Fitting a minibinder to a YdhG-like protein

How can a small helical protein suit a surface where positive charges lie among aromatic rings, aliphatic side chains and polar groups? Covering nonpolar atoms is generally favorable, but a charged or polar group that loses its water needs a new partner. This site on a YdhG-like domain-containing protein from Gammaproteobacteria poses that problem for a 66-residue minibinder. All structures and binding effects here are computed rather than measured.

Target sequence: MKPASVEDYIASKPPNAQQRLRELQSYLRATVAEAQDLLKWGKPALVDDGILFVYAAAKNHISLHPTPSVVAQLQNQLGSHEYSENTIKFPINEPIPSTLVTTIAELRVFEKNSLGIKWR

Starting binder sequence: MTEMERLMRRGLGEAALFREFARWYYRQQGIDPPDANDDEFDAAVGAFWRALAAYDRREARRRRHR

Here is the predicted structure of the unmutated complex.
């Protein structure tokens, strides 16, 4: 039972996950207004001449996948958020941090547009 | 030879590289790829990026021997 759109994906989740996904989507989109919301491998993505971000809801967190380059640049600014090579996790029980997500989005857009770095 | 090395030799584009790696990864777990859930997807993404980082380190070493 696969969603047909990002909106259908979000609507398929429990209410608290829906709220966090919409918060995350809103903050990412504020930086990348011209990007399209598309499903990639059944998961929400923002796409503008290639993938900018992929994100998804897991049981207890939202995962955001910008690029390893963005994660590496920000690791001292991630505070207590769990992260790995290309994953930043946000607890479902807490509001999505708008300032951090905006910084992530700005760095990703810059690296793509100015340095040609692909999502990979 | 690792699976990432095998896939990189195929010259796949960005999306195809992840798709083929994830399909292999799911099958190693006994998961039919269409049935993977969000937690399994998250694990596949993590495994993919770890494998890619390892591949890039090995390629950097090989370039020193050219």
């Amino acid at each position: 039972m696969k969603p047909a759109s990002v909106e259908d994906y979000i609507a398929s989740k429990p209410p608290n996950a829906q709220q966090r996904l919409r918060e995350l989507q809103s903050y990412l989109r504020a930086t990348v207004a011209e990007a399209q919301d598309l499903l990639k491998w059944g998961k929400p993505a923002l796409v503008d001449d290639g993938i900018l971000f992929v994100y998804a809801a897991a049981k207890n967190h939202i995962s955001l996948h910008p690029t390893p380059s963005v994660v590496a640049q920000l690791q001292n600014q991630l505070g207590s958020h769990e992260y790995s090579e290309n994953t930043i996790k946000f607890p479902i029980n807490e509001p999505i941090p708008s300032t951090l997500v905006t910084t992530i989005a700005e760095l990703r857009v810059f690296e793509k547009n100015s340095l040609g770095i692909k999502w990979r | 030879m690792t699976e990432m090395e095998r896939l990189m030799r195929r010259g796949l584009g960005e999306a195809a590289l992840f798709r083929e790696f994830a399909r292999w990864y799911y099958r190693q777990q006994g998961i039919d790829p269409p049935d993977a859930n969000d937690d399994e997807f998250d694990a596949a993404v993590g495994a993919f990026w770890r494998a890619l980082a390892a591949y890039d380190r090995r390629e950097a070493r090989r370039r020193r021997h050219r």

Each round makes a mutation in the reference, meaning the best binder so far, and compares the two. The starting binder is the first reference.

Problem 1. Would F48A be expected to leave the binder binding the target any differently from the reference?

Solution. Yes, more weakly, in the prediction. Binder Phe48, on helix 3, rests against target Arg120, and the alanine variant cannot be placed on the target with confidence. A methyl group probably cannot replace a broad ring lying against arginine. Phe48 stays.

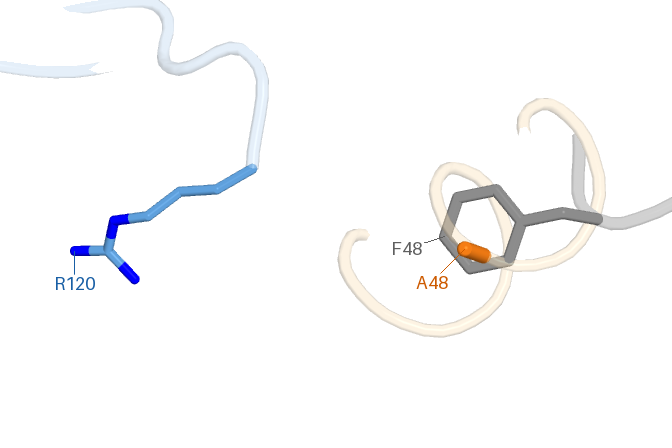
F48A beside target Arg120, with the old side chain in gray, the new one in orange and the target's residues in blue. These views use one predicted model apiece and draw its polar contacts as dashes; only those that persist from model to model count as bonds in the text.

Problem 2. True or false: relative to the reference, D42S is predicted to favor binding.

Solution. False; it is predicted to disfavor binding greatly. Binder Asp42, on helix 3, hydrogen bonds to target Ser63, while the serine variant has no reliable binding arrangement. Serine can also form hydrogen bonds, so the loss may reflect its shorter reach or missing negative charge. Asp42 stays.

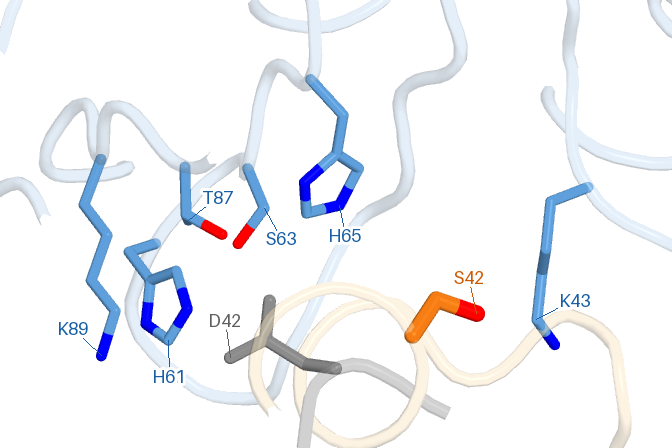
D42S laid onto the earlier design's pose, near target His61, Ser63, His65 and Lys89.

Problem 3. Is predicted binding enhanced by the D42L variant?

Solution. No, it is diminished. Leucine is close to aspartate in size but cannot make the hydrogen bond to target Ser63, and the binder's placement becomes uncertain. This polar patch seems to need more than filled space. The reference is unchanged.

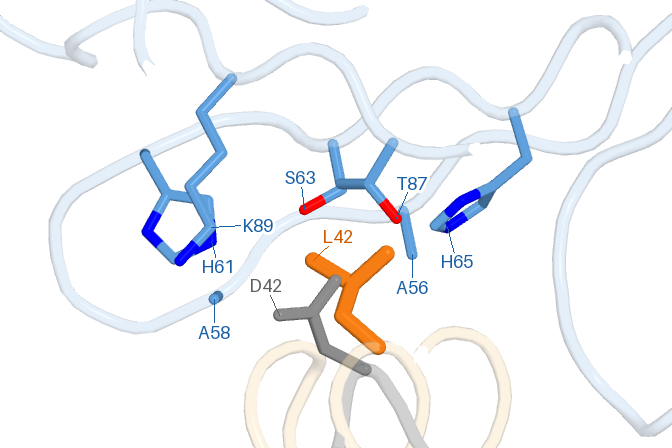
D42L overlaid on the earlier design's pose, with target Ala56, His61, Ser63 and Lys89.

Problem 4. Would E14W change the predicted strength of binding?

Solution. Yes, predicted binding is weaker. Binder Glu14, on helix 2, lies against target Lys118 and Arg120 and hydrogen bonds to the backbone of Trp119 and Arg120. The variant gives no trustworthy structure of the complex, but a bulky indole is unlikely to replace a carboxylate as a backbone partner. Glu14 is kept.

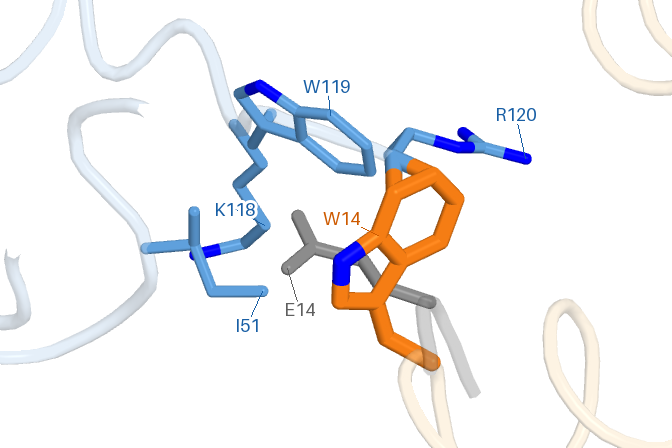
E14W with target Ile51, Lys118, Trp119 and Arg120.

Problem 5. True or false: D42E would favor computed binding relative to the reference.

Solution. True; computed binding improves. Binder Glu42 keeps the hydrogen bond that aspartate makes to target Ser63, leans on and hydrogen bonds to His61, and forms a salt bridge with Lys89. The extra methylene apparently brings the same charge within reach of more partners. D42E enters the reference.

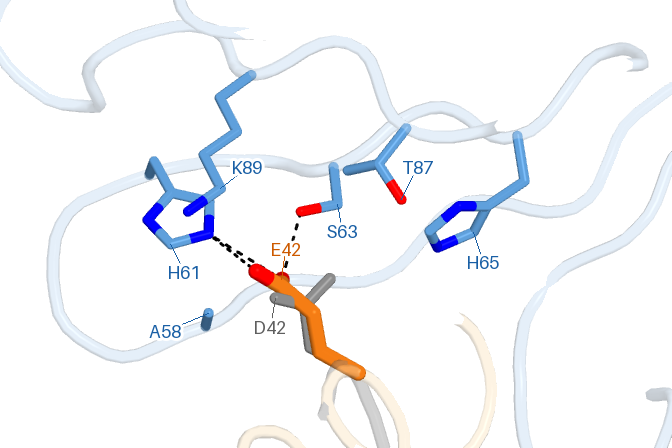
D42E among target His61, Ser63, Thr87 and Lys89.

Problem 6. Does the F18N variant enhance modelled binding?

Solution. No, modelled binding is greatly diminished. In the reference, binder Phe18 on helix 2 sits against target Trp41 and Trp119. With asparagine, no dependable complex emerges, plausibly because a small polar amide is a poor partner for these indole rings. Phe18 remains.

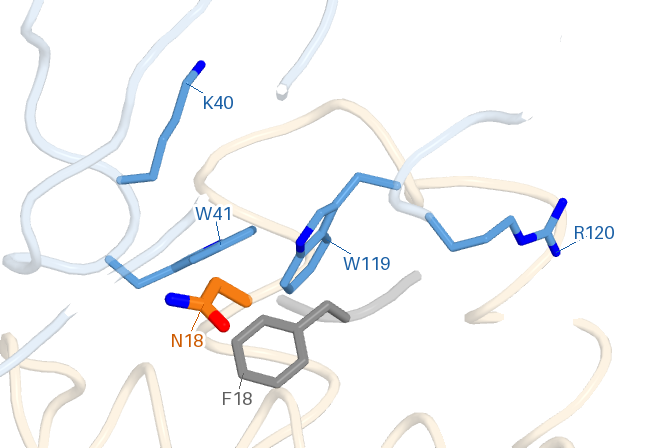
F18N laid onto the earlier design's pose, near target Lys40, Trp41, Trp119 and Arg120.

Problem 7. Would E42Y be predicted to bind any differently from the reference?

Solution. Yes, it is predicted to bind far more weakly. The mutation removes the carboxylate that engages target His61, Ser63 and Lys89, and tyrosine's own contacts cannot be assigned reliably. Together with serine and leucine, this large neutral residue suggests that binder position 42 needs an acid. Glu42 stays.

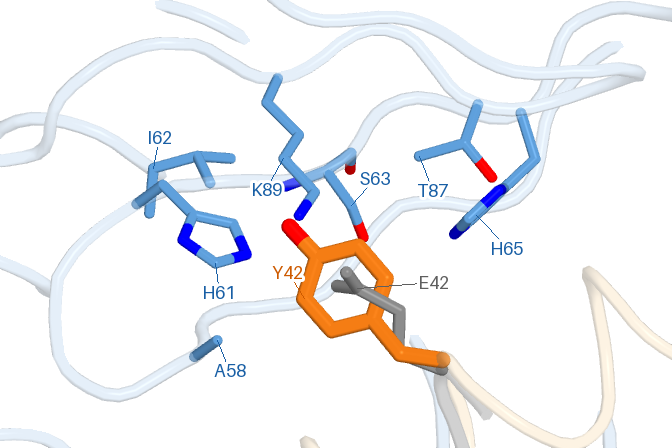
E42Y with target His61, Ser63, His65 and Lys89.

Problem 8. True or false: compared with the reference, W49F is expected to favor binding.

Solution. True, and the predicted gain is large. On binder helix 3, Phe49 touches the same target residues as Trp49: Pro68, Asn86, Trp119 and Arg120. Elsewhere, binder Glu14 stops resting on target Arg120, and binder Asp39 loses a hydrogen bond to the backbone of target Lys59. These contacts do not explain the gain, though the smaller ring may fit more comfortably. W49F joins D42E in the reference.

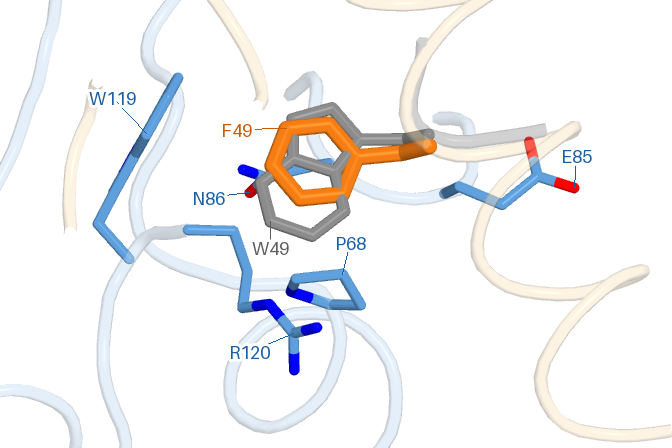
W49F among target Pro68, Asn86, Trp119 and Arg120.

Problem 9. Is computed binding enhanced by F49G?

Solution. No, it is sharply diminished. Glycine gives up the ring's contacts with target Pro68, Asn86, Trp119 and Arg120 and only grazes Glu85. Binder Leu52 also parts from target Arg120. Removing the side chain probably leaves a gap, and glycine may loosen the helix too. Phe49 is retained.

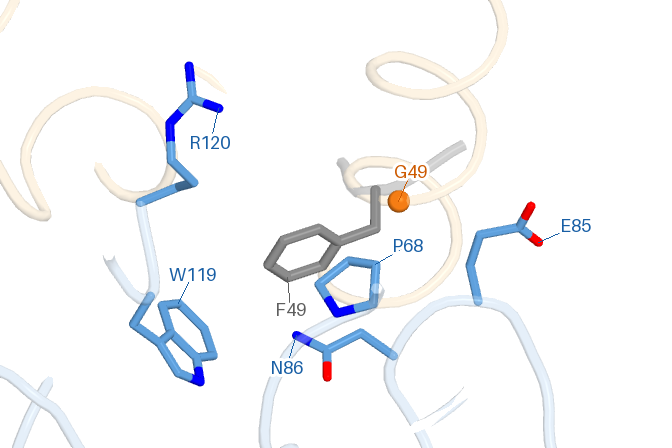
F49G with target Pro68, Glu85, Asn86 and Trp119.

Problem 10. Would F49N alter how tightly the binder is expected to hold the target?

Solution. Yes, the expected hold is weaker. Of the ring's target partners, binder Asn49 keeps only Asn86, and a backbone hydrogen bond between binder Ala15 and target Arg120 disappears. The amide seems too small and polar to cover target Pro68 and Trp119. The reference stands.

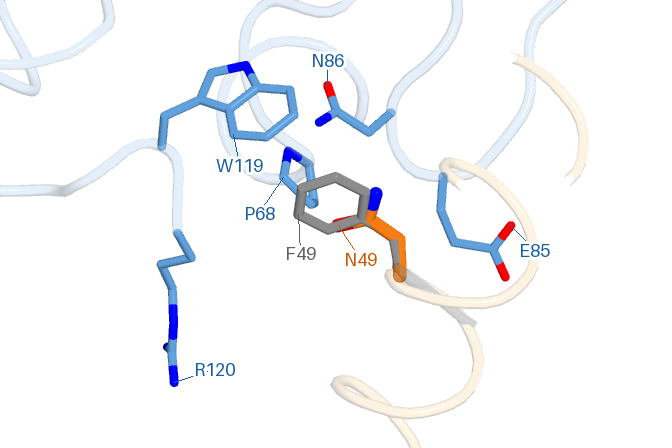
F49N beside target Pro68, Asn86, Trp119 and Arg120.

Problem 11. True or false: relative to the reference, D38W would favor predicted binding.

Solution. False; it strongly disfavors predicted binding. Binder Asp38, on helix 3, forms salt bridges with target Lys13 and Lys43, hydrogen bonds to Tyr9, and touches Tyr9 and Ala57. Tryptophan merely lies against Tyr9 and Lys43. Binder Glu14 also leaves target Lys118, and the backbones of binder Ala15 and Pro34 lose hydrogen bonds to target Arg120 and Lys2, respectively. Bulk appears to be no substitute for charge pairing here, and Asp38 stays.

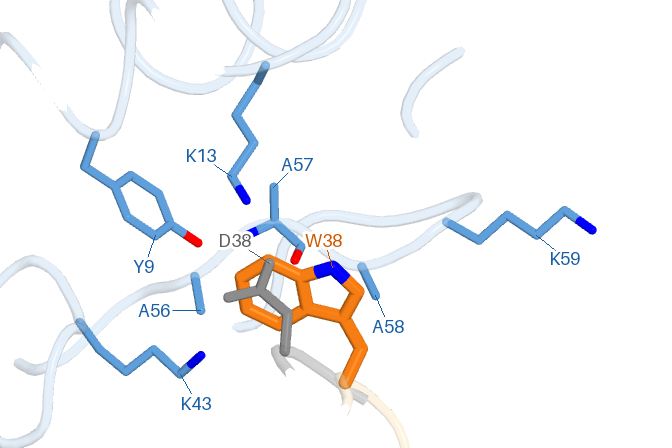
D38W among target Tyr9, Lys13, Lys43 and Ala57.

Problem 12. Is binding predicted to be enhanced in the F18I variant?

Solution. No, the prediction is for much weaker binding. The binder loses the ring that meets target Trp41 and Trp119, and its position on the target is left in doubt. Since isoleucine is also nonpolar, the flat shape or reach of phenylalanine likely matters beyond hydrophobicity alone. Phe18 is kept.

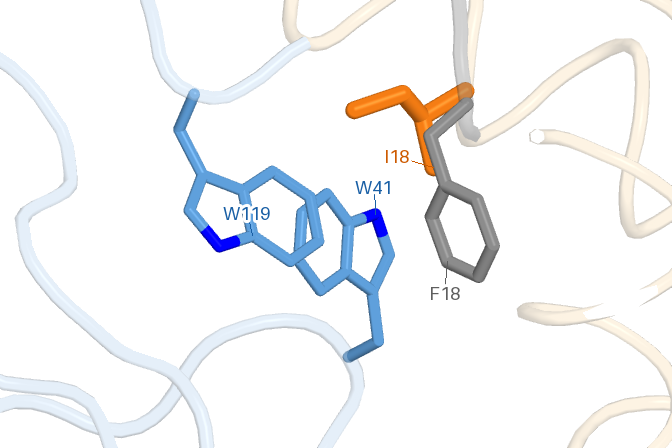
F18I beside target Trp41 and Trp119.

Problem 13. Would T2D leave modelled binding any different from that of the reference?

Solution. No, modelled binding is essentially the same. Binder position 2 lies in a loop, where neither threonine nor aspartate makes lasting contact with the target. The added charge presumably has no partner there. The mutation is not carried forward.

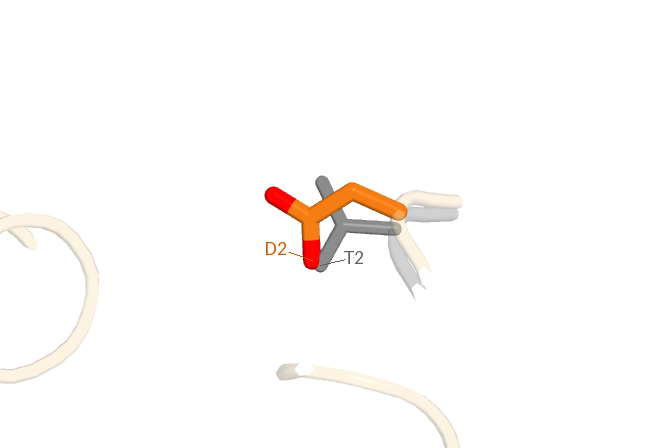
T2D, with no target residue close enough to be drawn.

Problem 14. True or false: F49T is computed to favor binding over the reference.

Solution. False; computed binding falls steeply. The ring that meets target Pro68, Asn86, Trp119 and Arg120 is gone, and the variant finds no convincing placement. Threonine is short and branches near the backbone, so it may both underfill the site and suit helix 3 poorly. Phe49 remains.

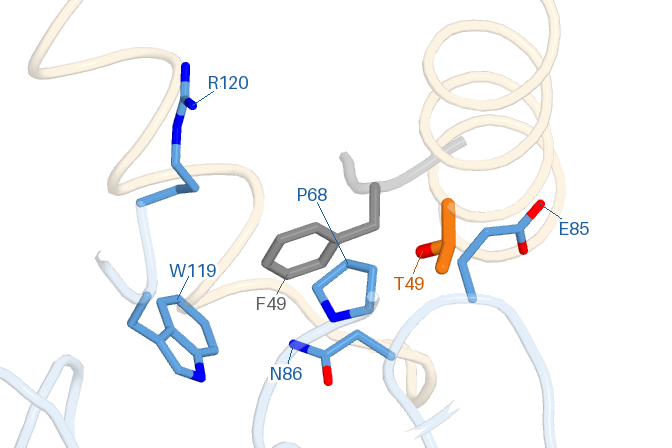
F49T overlaid on the earlier design's pose, with target Pro68, Asn86, Trp119 and Arg120.

Problem 15. Does F48Y enhance predicted binding to the target?

Solution. Yes, predicted binding is enhanced. Binder Tyr48 keeps a ring against target Arg120 and adds a hydrogen bond to that residue's backbone. Contacts on helix 2 shift as well: binder Glu14 trades target Lys118 for Ile51 and Arg120, the backbone of binder Ala15 hydrogen bonds to target Trp41 instead of Arg120, and binder Phe18 leaves target Trp119. The new hydroxyl bond is a likely cause of the gain, although these shifts may contribute. F48Y enters the reference.

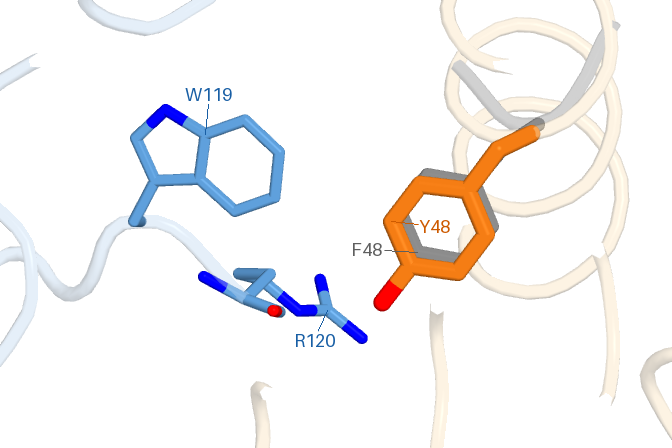
F48Y beside target Trp119 and Arg120.

Problem 16. Would F41E be expected to bind any differently from the reference?

Solution. Yes, far more weakly, by prediction. Binder Phe41, on helix 3, nestles against target Trp41, Lys43, Val54 and Ala56. Glutamate retains only Lys43, with which it forms a salt bridge. Binder Glu14 gains a hydrogen bond to the backbone of target Arg120, but binder Asp38 loses its hold on target Tyr9 and Ala57. The new charge pair apparently cannot repay the lost nonpolar contact. Phe41 stays.

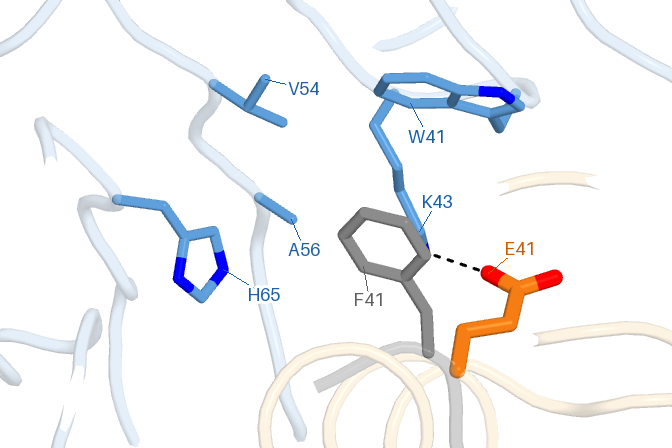
Binder mutation F41E among target Trp41, Lys43, Val54 and Ala56.

The best design in the series is D42E+F48Y+W49F. It is predicted to bind far better than the starting binder, and its interface is modelled with confidence.

Final sequence: MTEMERLMRRGLGEAALFREFARWYYRQQGIDPPDANDDEFEAAVGAYFRALAAYDRREARRRRHR

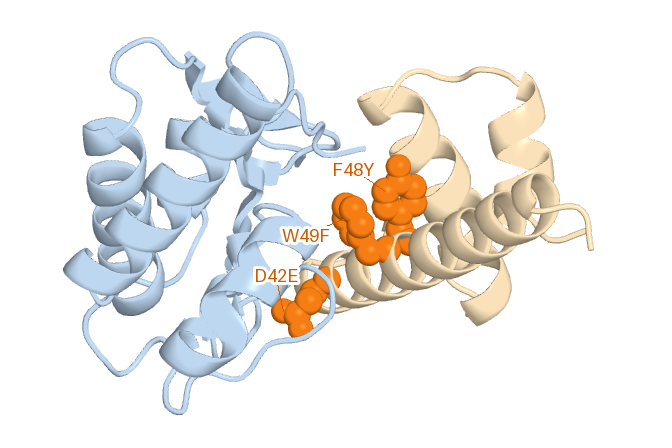
The whole final complex, with the target in pale blue, the binder in pale orange and the side chains that differ from the start as orange spheres.

The predictions favor a binder whose acids reach specific partners. On helix 3, Asp38 pairs with target Lys13 and Lys43, while position 42 does best with glutamate, long enough to engage target His61, Ser63 and Lys89. On helix 2, Glu14 hydrogen bonds to the target's backbone and is preferred to tryptophan.

They also favor aromatic rings of a fitting size: binder Phe18 against target Trp41, binder Phe41 over target Trp41, Val54 and Ala56, tyrosine at position 48 along target Arg120, and phenylalanine rather than tryptophan at position 49, beside target Pro68 and Trp119. They argue against replacing these rings with nonaromatic residues or exchanging the interface acids for neutral ones. Despite the target's lysines, extra negative charge is not expected to help where it lacks a partner or displaces a well-seated ring.